The target is a BON domain-containing protein from an unclassified member of the Acidobacteriota. The site we are looking at runs along one face of a helix and into the loop and strand beyond it.

Here is the target: MCRHTTSIALVLALTFCVGGCGGSTASTPRTSGAAGMSSTEDATITARVKTALLNDTQLNATRIDIVTANGVVTMSGTVRSKAEEQRAIQLARQVSGVKDVKSSLQVSPGS

And here is our starting minibinder, 70 residues long: NDYGFLADLFDMIREDPRQFAEERRRLRRIAERRLRAARRRGGEAAYEVRFLEEMLRRHDRLDARIAAAQ

Here is the predicted structure of the unmutated complex.
């Protein structure tokens, strides 16, 4: 069962389709990059934070999800130790444009 | 699984390569370094090697298009 996808510009401005074929529920992906605000700055910050974390060879950044809104970087996901969490926070705070860093990282020493 | 992060970052860079020129160079260097390390590990890293080789091929195509556009 392939669900994708073609990320067509899924504009849910329209109402939902009634009429249907009943019985199937599909999960919709969340809107990506929706608002018309200056998301370019937030996207720039996200890319720079991801690059900075990935450039560090002692940190496995691929398990960290990064979302930036209004200059505030939120990190979630899994790290191996508290030291890795602190290093990720430090690296993110050094990126230009970051106003604050919030961490929701979980420490999982076996991952 | 772990490689979605790299693919997402490449896609962000491809959307605006001029603004992310430094990030583009760094990501390419990172992918090359990771590929060399994965090749040293050998067989259990075979998926990682294939993924990184494809990523570098995409980087080469993007770089060539940018150079041709100048």
């Amino acid at each position: 069962m392939c669900r994708h996808t073609t990320s067509i510009a899924l504009v849910l401005a329209l109402t939902f389709c009634v009429g249907g074929c009943g019985g199937s529920t599909a999960s919709t992906p969340r809107t990506s990059g929706a608002a018309g605000m200056s998301s370019t700055e937030d996207a720039t910050i996200t890319a720079r934070v991801k690059t900075a974390l990935l450039n560090d060879t002692q940190l496995n950044a691929t398990r960290i999800d990064i979302v930036t809104a209004n200059g505030v970087v939120t990190m979630s996901g899994t790290v191996r130790s508290k030291a890795e969490e602190q290093r990720a926070i430090q690296l993110a705070r050094q990126v230009s444009g970051v106003k604050d860093v919030k961490s929701s990282l979980q420490v999982s020493p076996g991952s | 699984n772990d490689y979605g992060f790299l693919a997402d970052l490449f896609d962000m860079i491809r959307e605006d390569p001029r603004q992310f020129a430094e990030e583009r160079r760094r990501l390419r260097r990172i992918a090359e370094r990771r590929l060399r390390a994965a090749r040293r590990r050998g067989g259990e890293a075979a998926y990682e090697v294939r993924f990184l080789e494809e990523m570098l091929r995409r980087h080469d195509r993007l770089d060539a298009r940018i150079a041709a556009a100048q």

The binder lays its first two helices against the target helix, around target residues Ala47, Thr51 and Leu54. Everything we say about structure and binding is computed, from a model's assessment of predicted interfaces, and none of it is measured. Each candidate is made from the best design so far, which we call the baseline, and is compared with it.

## Candidate 1: M12I

We begin in the binder's first helix, where Met12 rests against the target's Thr46 and Ala47. With M12I, the ranking hardly moves. Isoleucine keeps those neighbours and adds target Ala43, while binder Phe5 picks up target Ile64. Either hydrophobic side chain seems adequate here, and we keep the baseline.

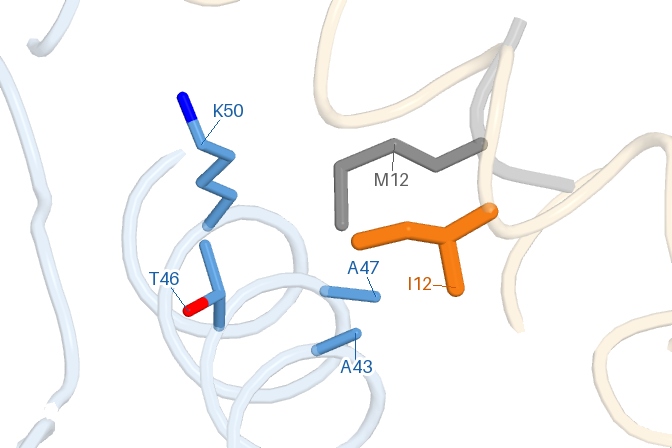
M12I beside target Ala43, Thr46, Ala47 and Lys50, with the old side chain gray, the new one orange and the target's residues blue. The close-ups each come from a single predicted structure, whose polar contacts are dashed; the text counts only contacts that most of the models share.

## Candidate 2: L6S+F20W

This pair replaces binder Leu6, which touches target Leu54, and Phe20, which reaches target Thr44 and Ala47 from the binder's second helix. The candidate ranks lower, and it cannot be placed on the target with confidence. Serine may give up hydrophobic contact, or tryptophan may be too bulky, but we cannot separate the two.

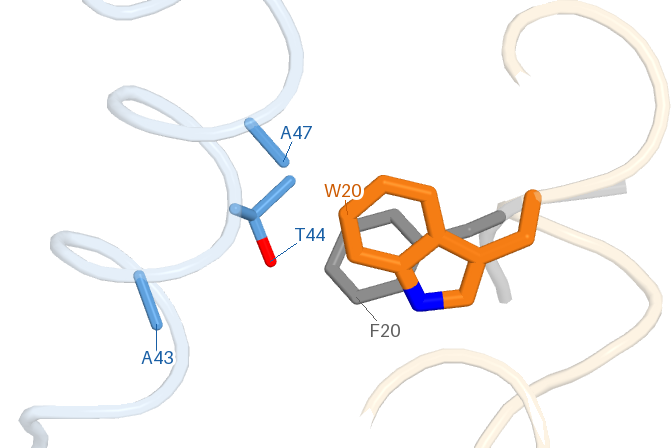
F20W laid onto the baseline's pose, near target Ala43, Thr44 and Ala47.

## Candidate 3: L6H

Now binder Leu6, the neighbour of target Leu54, changes alone. L6H ranks lower and gives no dependable picture of the complex. Histidine is flatter and more polar than leucine, so it is probably a poorer partner for an aliphatic side chain.

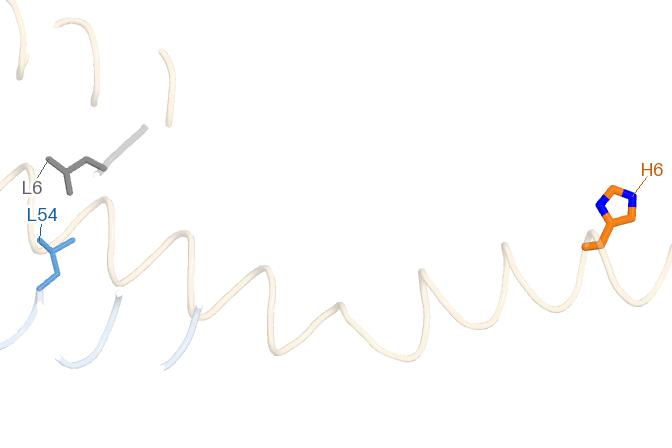
L6H overlaid on the baseline's pose, next to target Leu54.

## Candidate 4: F5M

Phe5, early in the binder's first helix, lies between the target's helix and loop, touching Lys50, Leu54, Ala61 and Thr62. F5M ranks higher and becomes the baseline. Methionine keeps target Lys50, Leu54 and Ala61, and trades Thr62 for Ile64 on the strand. Its flexible chain may settle more comfortably into this corner, though reaching Ile64 brought no gain in the first candidate.

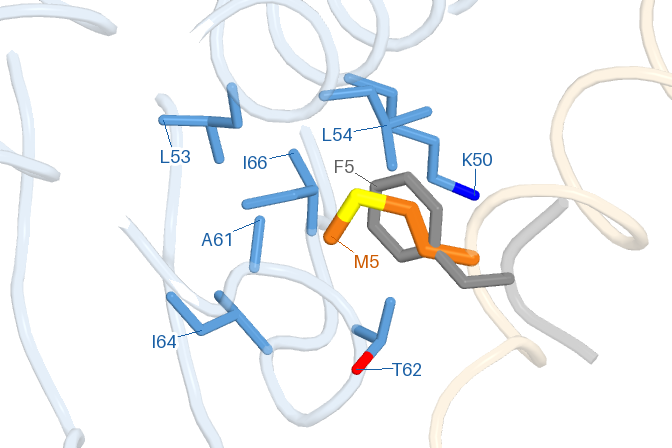
F5M among target Lys50, Leu54, Ala61, Thr62 and Ile64.

## Candidate 5: L27K

Leu27, in the binder's second helix, has no consistent contact with the target. Changing it to lysine ranks far lower, and the binder's placement becomes uncertain. No lost contact explains this. Perhaps the leucine helps hold the binder's helices together, a job that a charged side chain would do poorly.

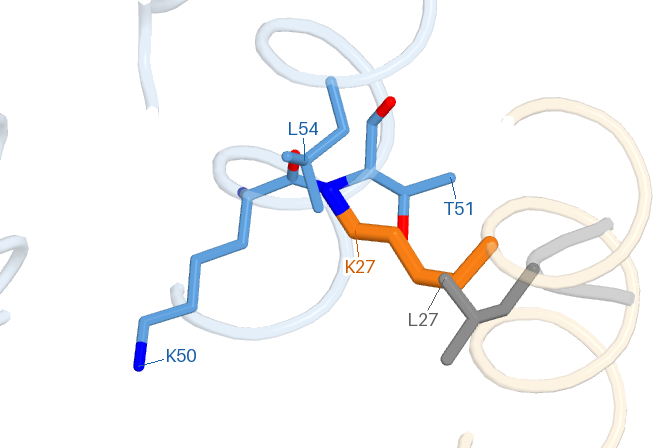
L27K superimposed on the baseline's pose, with target Lys50, Thr51 and Leu54.

## Candidate 6: M5Y

We return to binder Met5, which sits against target Lys50, Leu54, Ala61 and Ile64. M5Y ranks about level with the baseline, so methionine stays. Tyrosine touches the same residues that phenylalanine did and makes a hydrogen bond to the backbone of target Lys50, while binder Asp2 gains one to target Thr62. So there is room for a ring, and these polar contacts may make up for whatever advantage methionine has in fit.

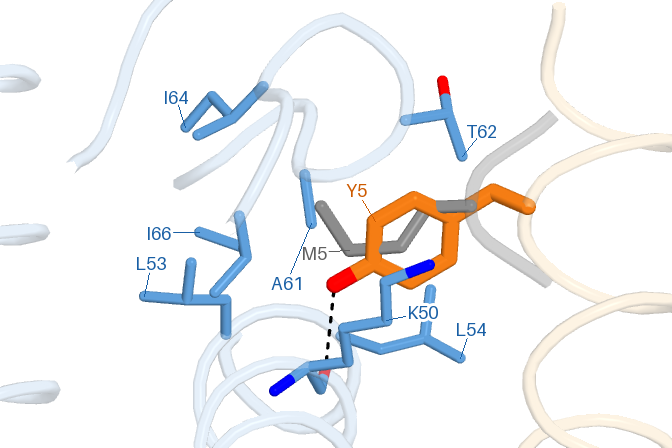
M5Y surrounded by target Lys50, Leu54, Ala61, Thr62 and Ile64.

## Candidate 7: L9N

Leu9 projects from the binder's first helix onto the middle of the site, meeting target Ala47, Lys50 and Thr51. With L9N the design ranks far lower, and we have no reliable new contacts to inspect. Asparagine is close to leucine in size, so the likely trouble is its amide, which is costly to bury without hydrogen-bond partners.

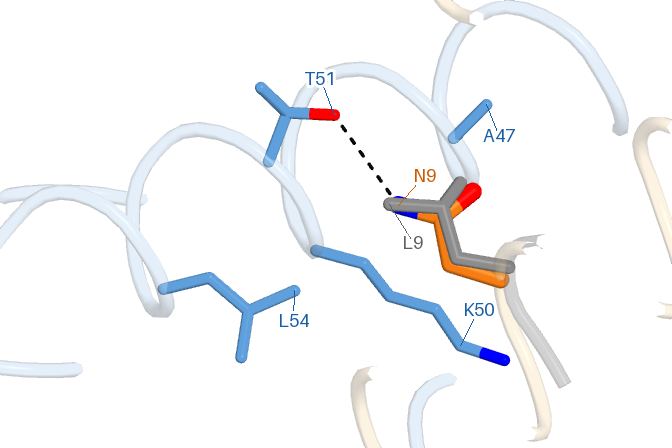
L9N facing target Ala47, Lys50, Thr51 and Leu54.

## Candidate 8: F20Y

F20Y adds a hydroxyl to the binder ring that covers target Thr44 and Ala47. The ranking is essentially unchanged, and we keep phenylalanine. Tyrosine covers the same residues, which suggests that the ring does the work and the hydroxyl adds little.

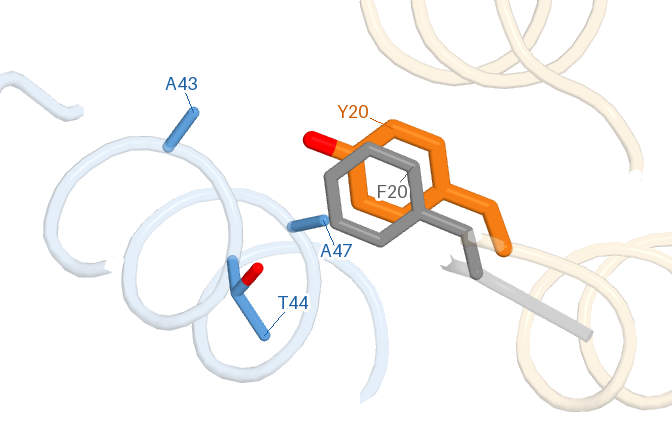
F20Y alongside target Ala43, Thr44 and Ala47.

## Candidate 9: Q19F

Next door, binder Gln19 makes a hydrogen bond to target Thr44. Q19F ranks about the same, leaving the baseline in place. Phenylalanine loses the bond but leans on that same threonine. Threonine offers both a hydroxyl and a methyl group, so one kind of contact may simply stand in for the other.

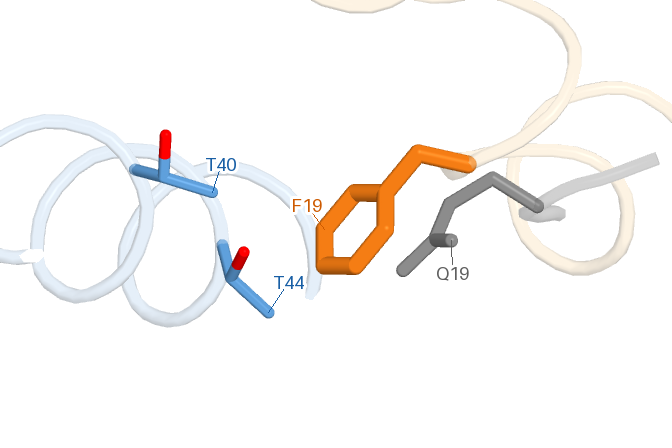
Q19F with target Thr40 and Thr44.

## Candidate 10: D2N

Asp2 is in the binder's N-terminal loop, where it touches target Thr62 and forms a backbone hydrogen bond with it. D2N ranks far higher, and we carry it forward with F5M.

Asn2 now lies against target Leu54 and Asn60, hydrogen-bonds to the backbone of target Leu59, and pairs backbone to backbone with Asn60. Other contacts shift too. Binder Met5 trades target Ala61 for Leu53, binder Leu9 reaches target Leu54, and binder Gln19 bonds to the backbone of target Thr40. Why might so small a change matter? Asparagine is neutral and can donate a hydrogen bond, which charged aspartate cannot, so it plausibly suits the backbone carbonyls of the target loop.

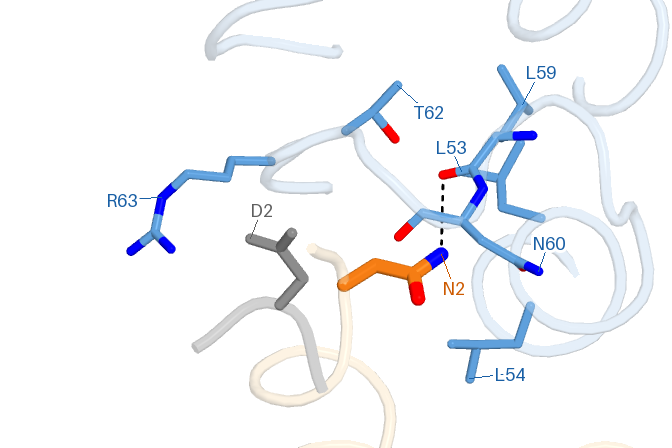
D2N near target Leu54, Leu59, Asn60 and Thr62.

## Candidate 11: D8E+I30R

Asp8, in the binder's first helix, only grazes target Lys50, while Ile30, in the second, sits against target Leu54 and Asn55. Together, D8E+I30R ranks far lower, with no trustworthy arrangement of the complex. We might suspect the arginine, which puts a long, charged chain where a compact hydrophobic one met Leu54, but neither change is tested alone.

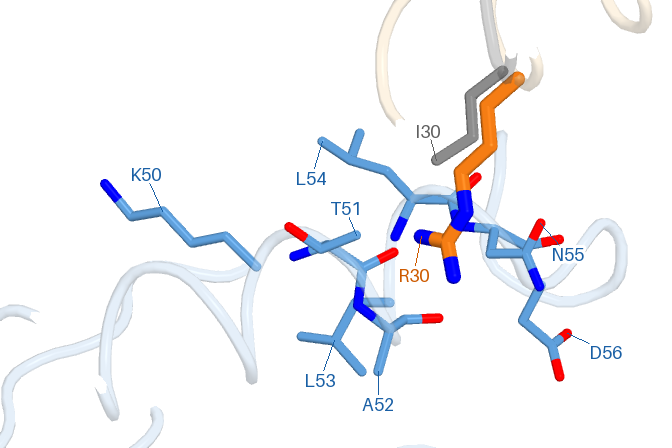
I30R laid onto the baseline's pose, along the target stretch from Lys50 to Asp56.

## Candidate 12: L9E

Binder Leu9 now touches target Leu54 as well as Ala47, Lys50 and Thr51. Putting glutamate there ranks far lower and leaves the binding geometry unresolved. A neutral polar residue and a charged one have both fared badly here, so this position appears to need a hydrophobic side chain.

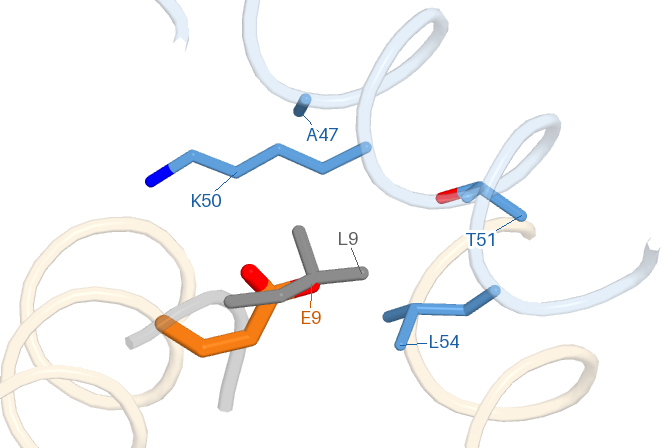
L9E overlaid on the baseline's pose, opposite target Ala47, Lys50, Thr51 and Leu54.

## Candidate 13: F20Y

F20Y comes up again, on a baseline where binder Phe20 touches target Ala43, Thr44 and Ala47. Once more it ranks about even, and phenylalanine stays. Tyrosine keeps Thr44 and Ala47 but not Ala43, and binder Gln19 loses its bond to the backbone of target Thr40. These contacts at the edge of the site seem to matter little.

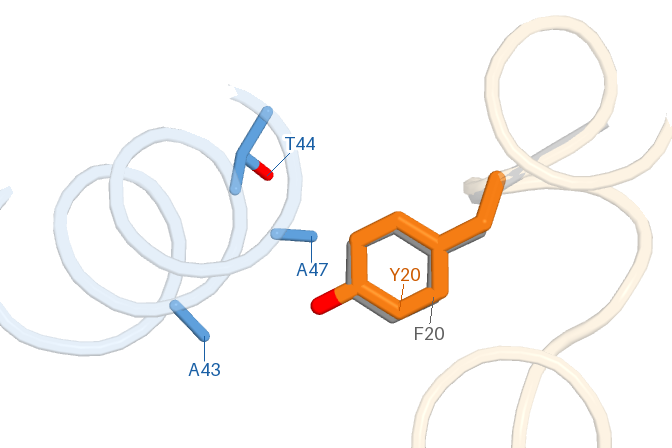
F20Y beside target Ala43, Thr44 and Ala47.

## Candidate 14: E15M

Glu15, near the end of the binder's first helix, makes no lasting contact with the target. E15M ranks far lower, and the prediction no longer settles on a convincing complex. The contacts offer no explanation, although the glutamate might support the binder's own fold.

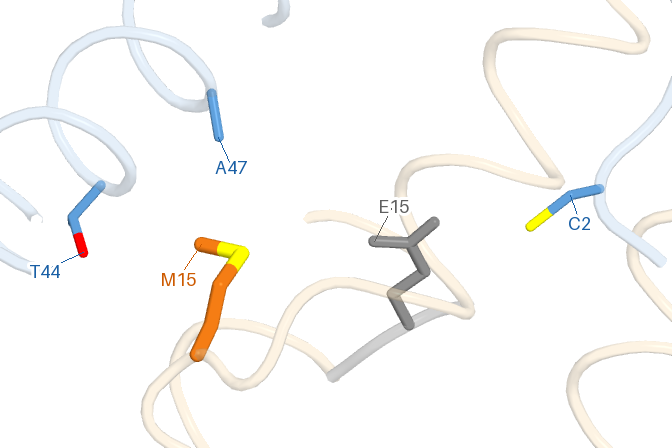
E15M superimposed on the baseline's pose, with target Cys2, Thr44 and Ala47.

## Candidate 15: L6M+D11E

Both changes fall in the binder's first helix, where Leu6 touches target Leu54 and Asp11 has no regular partner on the target. L6M+D11E ranks higher and becomes the baseline. Met6 still meets Leu54, and Glu11 still lacks a partner. Methionine preserves the hydrophobic character that serine and histidine gave up, and glutamate generally favors a helix more than aspartate does. Either could help, so the credit goes to the pair.

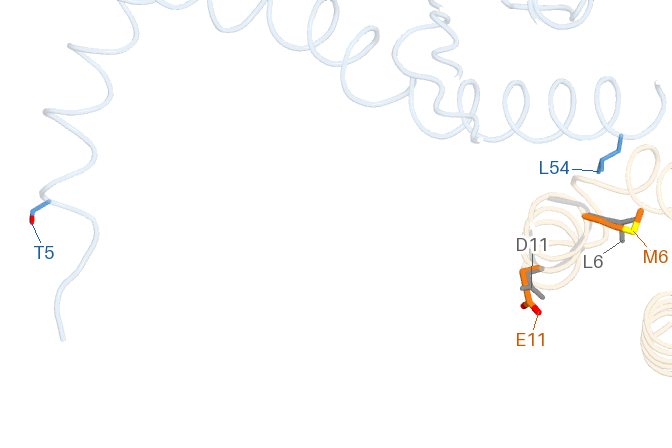
L6M+D11E with target Thr5 and Leu54.

## Candidate 16: R26K

Arg26, in the binder's second helix, lies against target Thr51. R26K makes no real difference to the ranking, so we keep arginine. Lysine touches the same threonine, probably because both residues offer a long aliphatic stem beneath a positive tip.

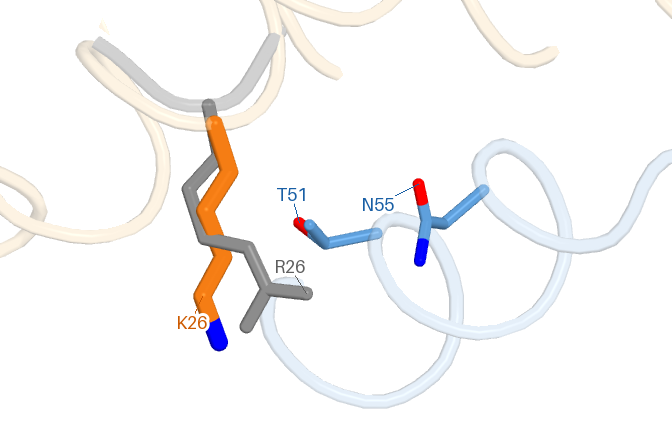
R26K near target Thr51 and Asn55.

## The design and its interface

The best design overall carries D2N+F5M+L6M+D11E. It ranks far higher than the start, and its interface is predicted with confidence.

Here is its sequence: NNYGMMADLFEMIREDPRQFAEERRRLRRIAERRLRAARRRGGEAAYEVRFLEEMLRRHDRLDARIAAAQ

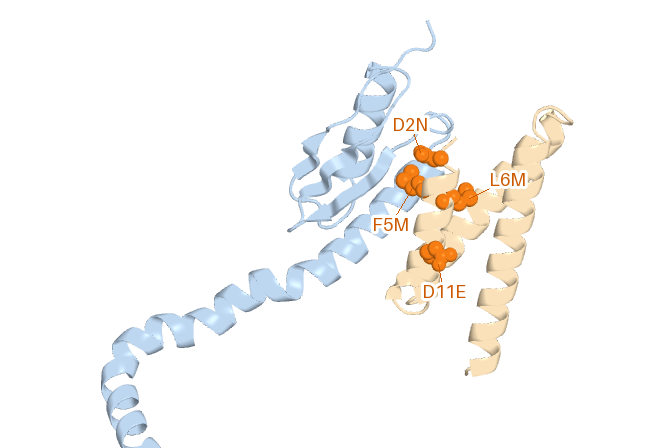
The whole final complex, with the target pale blue, the binder pale orange and the side chains that differ from the start as orange spheres.

So what does this target want? The predictions favor hydrophobic cover along its helix from Ala47 to Leu54. Binder Leu9 takes the middle, and Met5, Met6 and Ile30 gather around target Leu54. At binder position 2, they strongly favor neutral asparagine over aspartate, with backbone pairing to target Asn60.

Polar contacts border this patch. Binder Glu23 forms a salt bridge with target Arg48, and binder Arg33 and Arg34 hydrogen-bond to target Asn55 and Asn60 respectively, though no candidate tests their importance. There is latitude for methionine or tyrosine at binder position 5, methionine or isoleucine at 12, glutamine or phenylalanine at 19, phenylalanine or tyrosine at 20, and arginine or lysine at 26.

The predictions disfavor polar side chains at binder positions 6 and 9, and possibly a charge at 30. They also favor keeping binder Leu27 and Glu15, since a residue can matter greatly to predicted binding without steadily touching the target.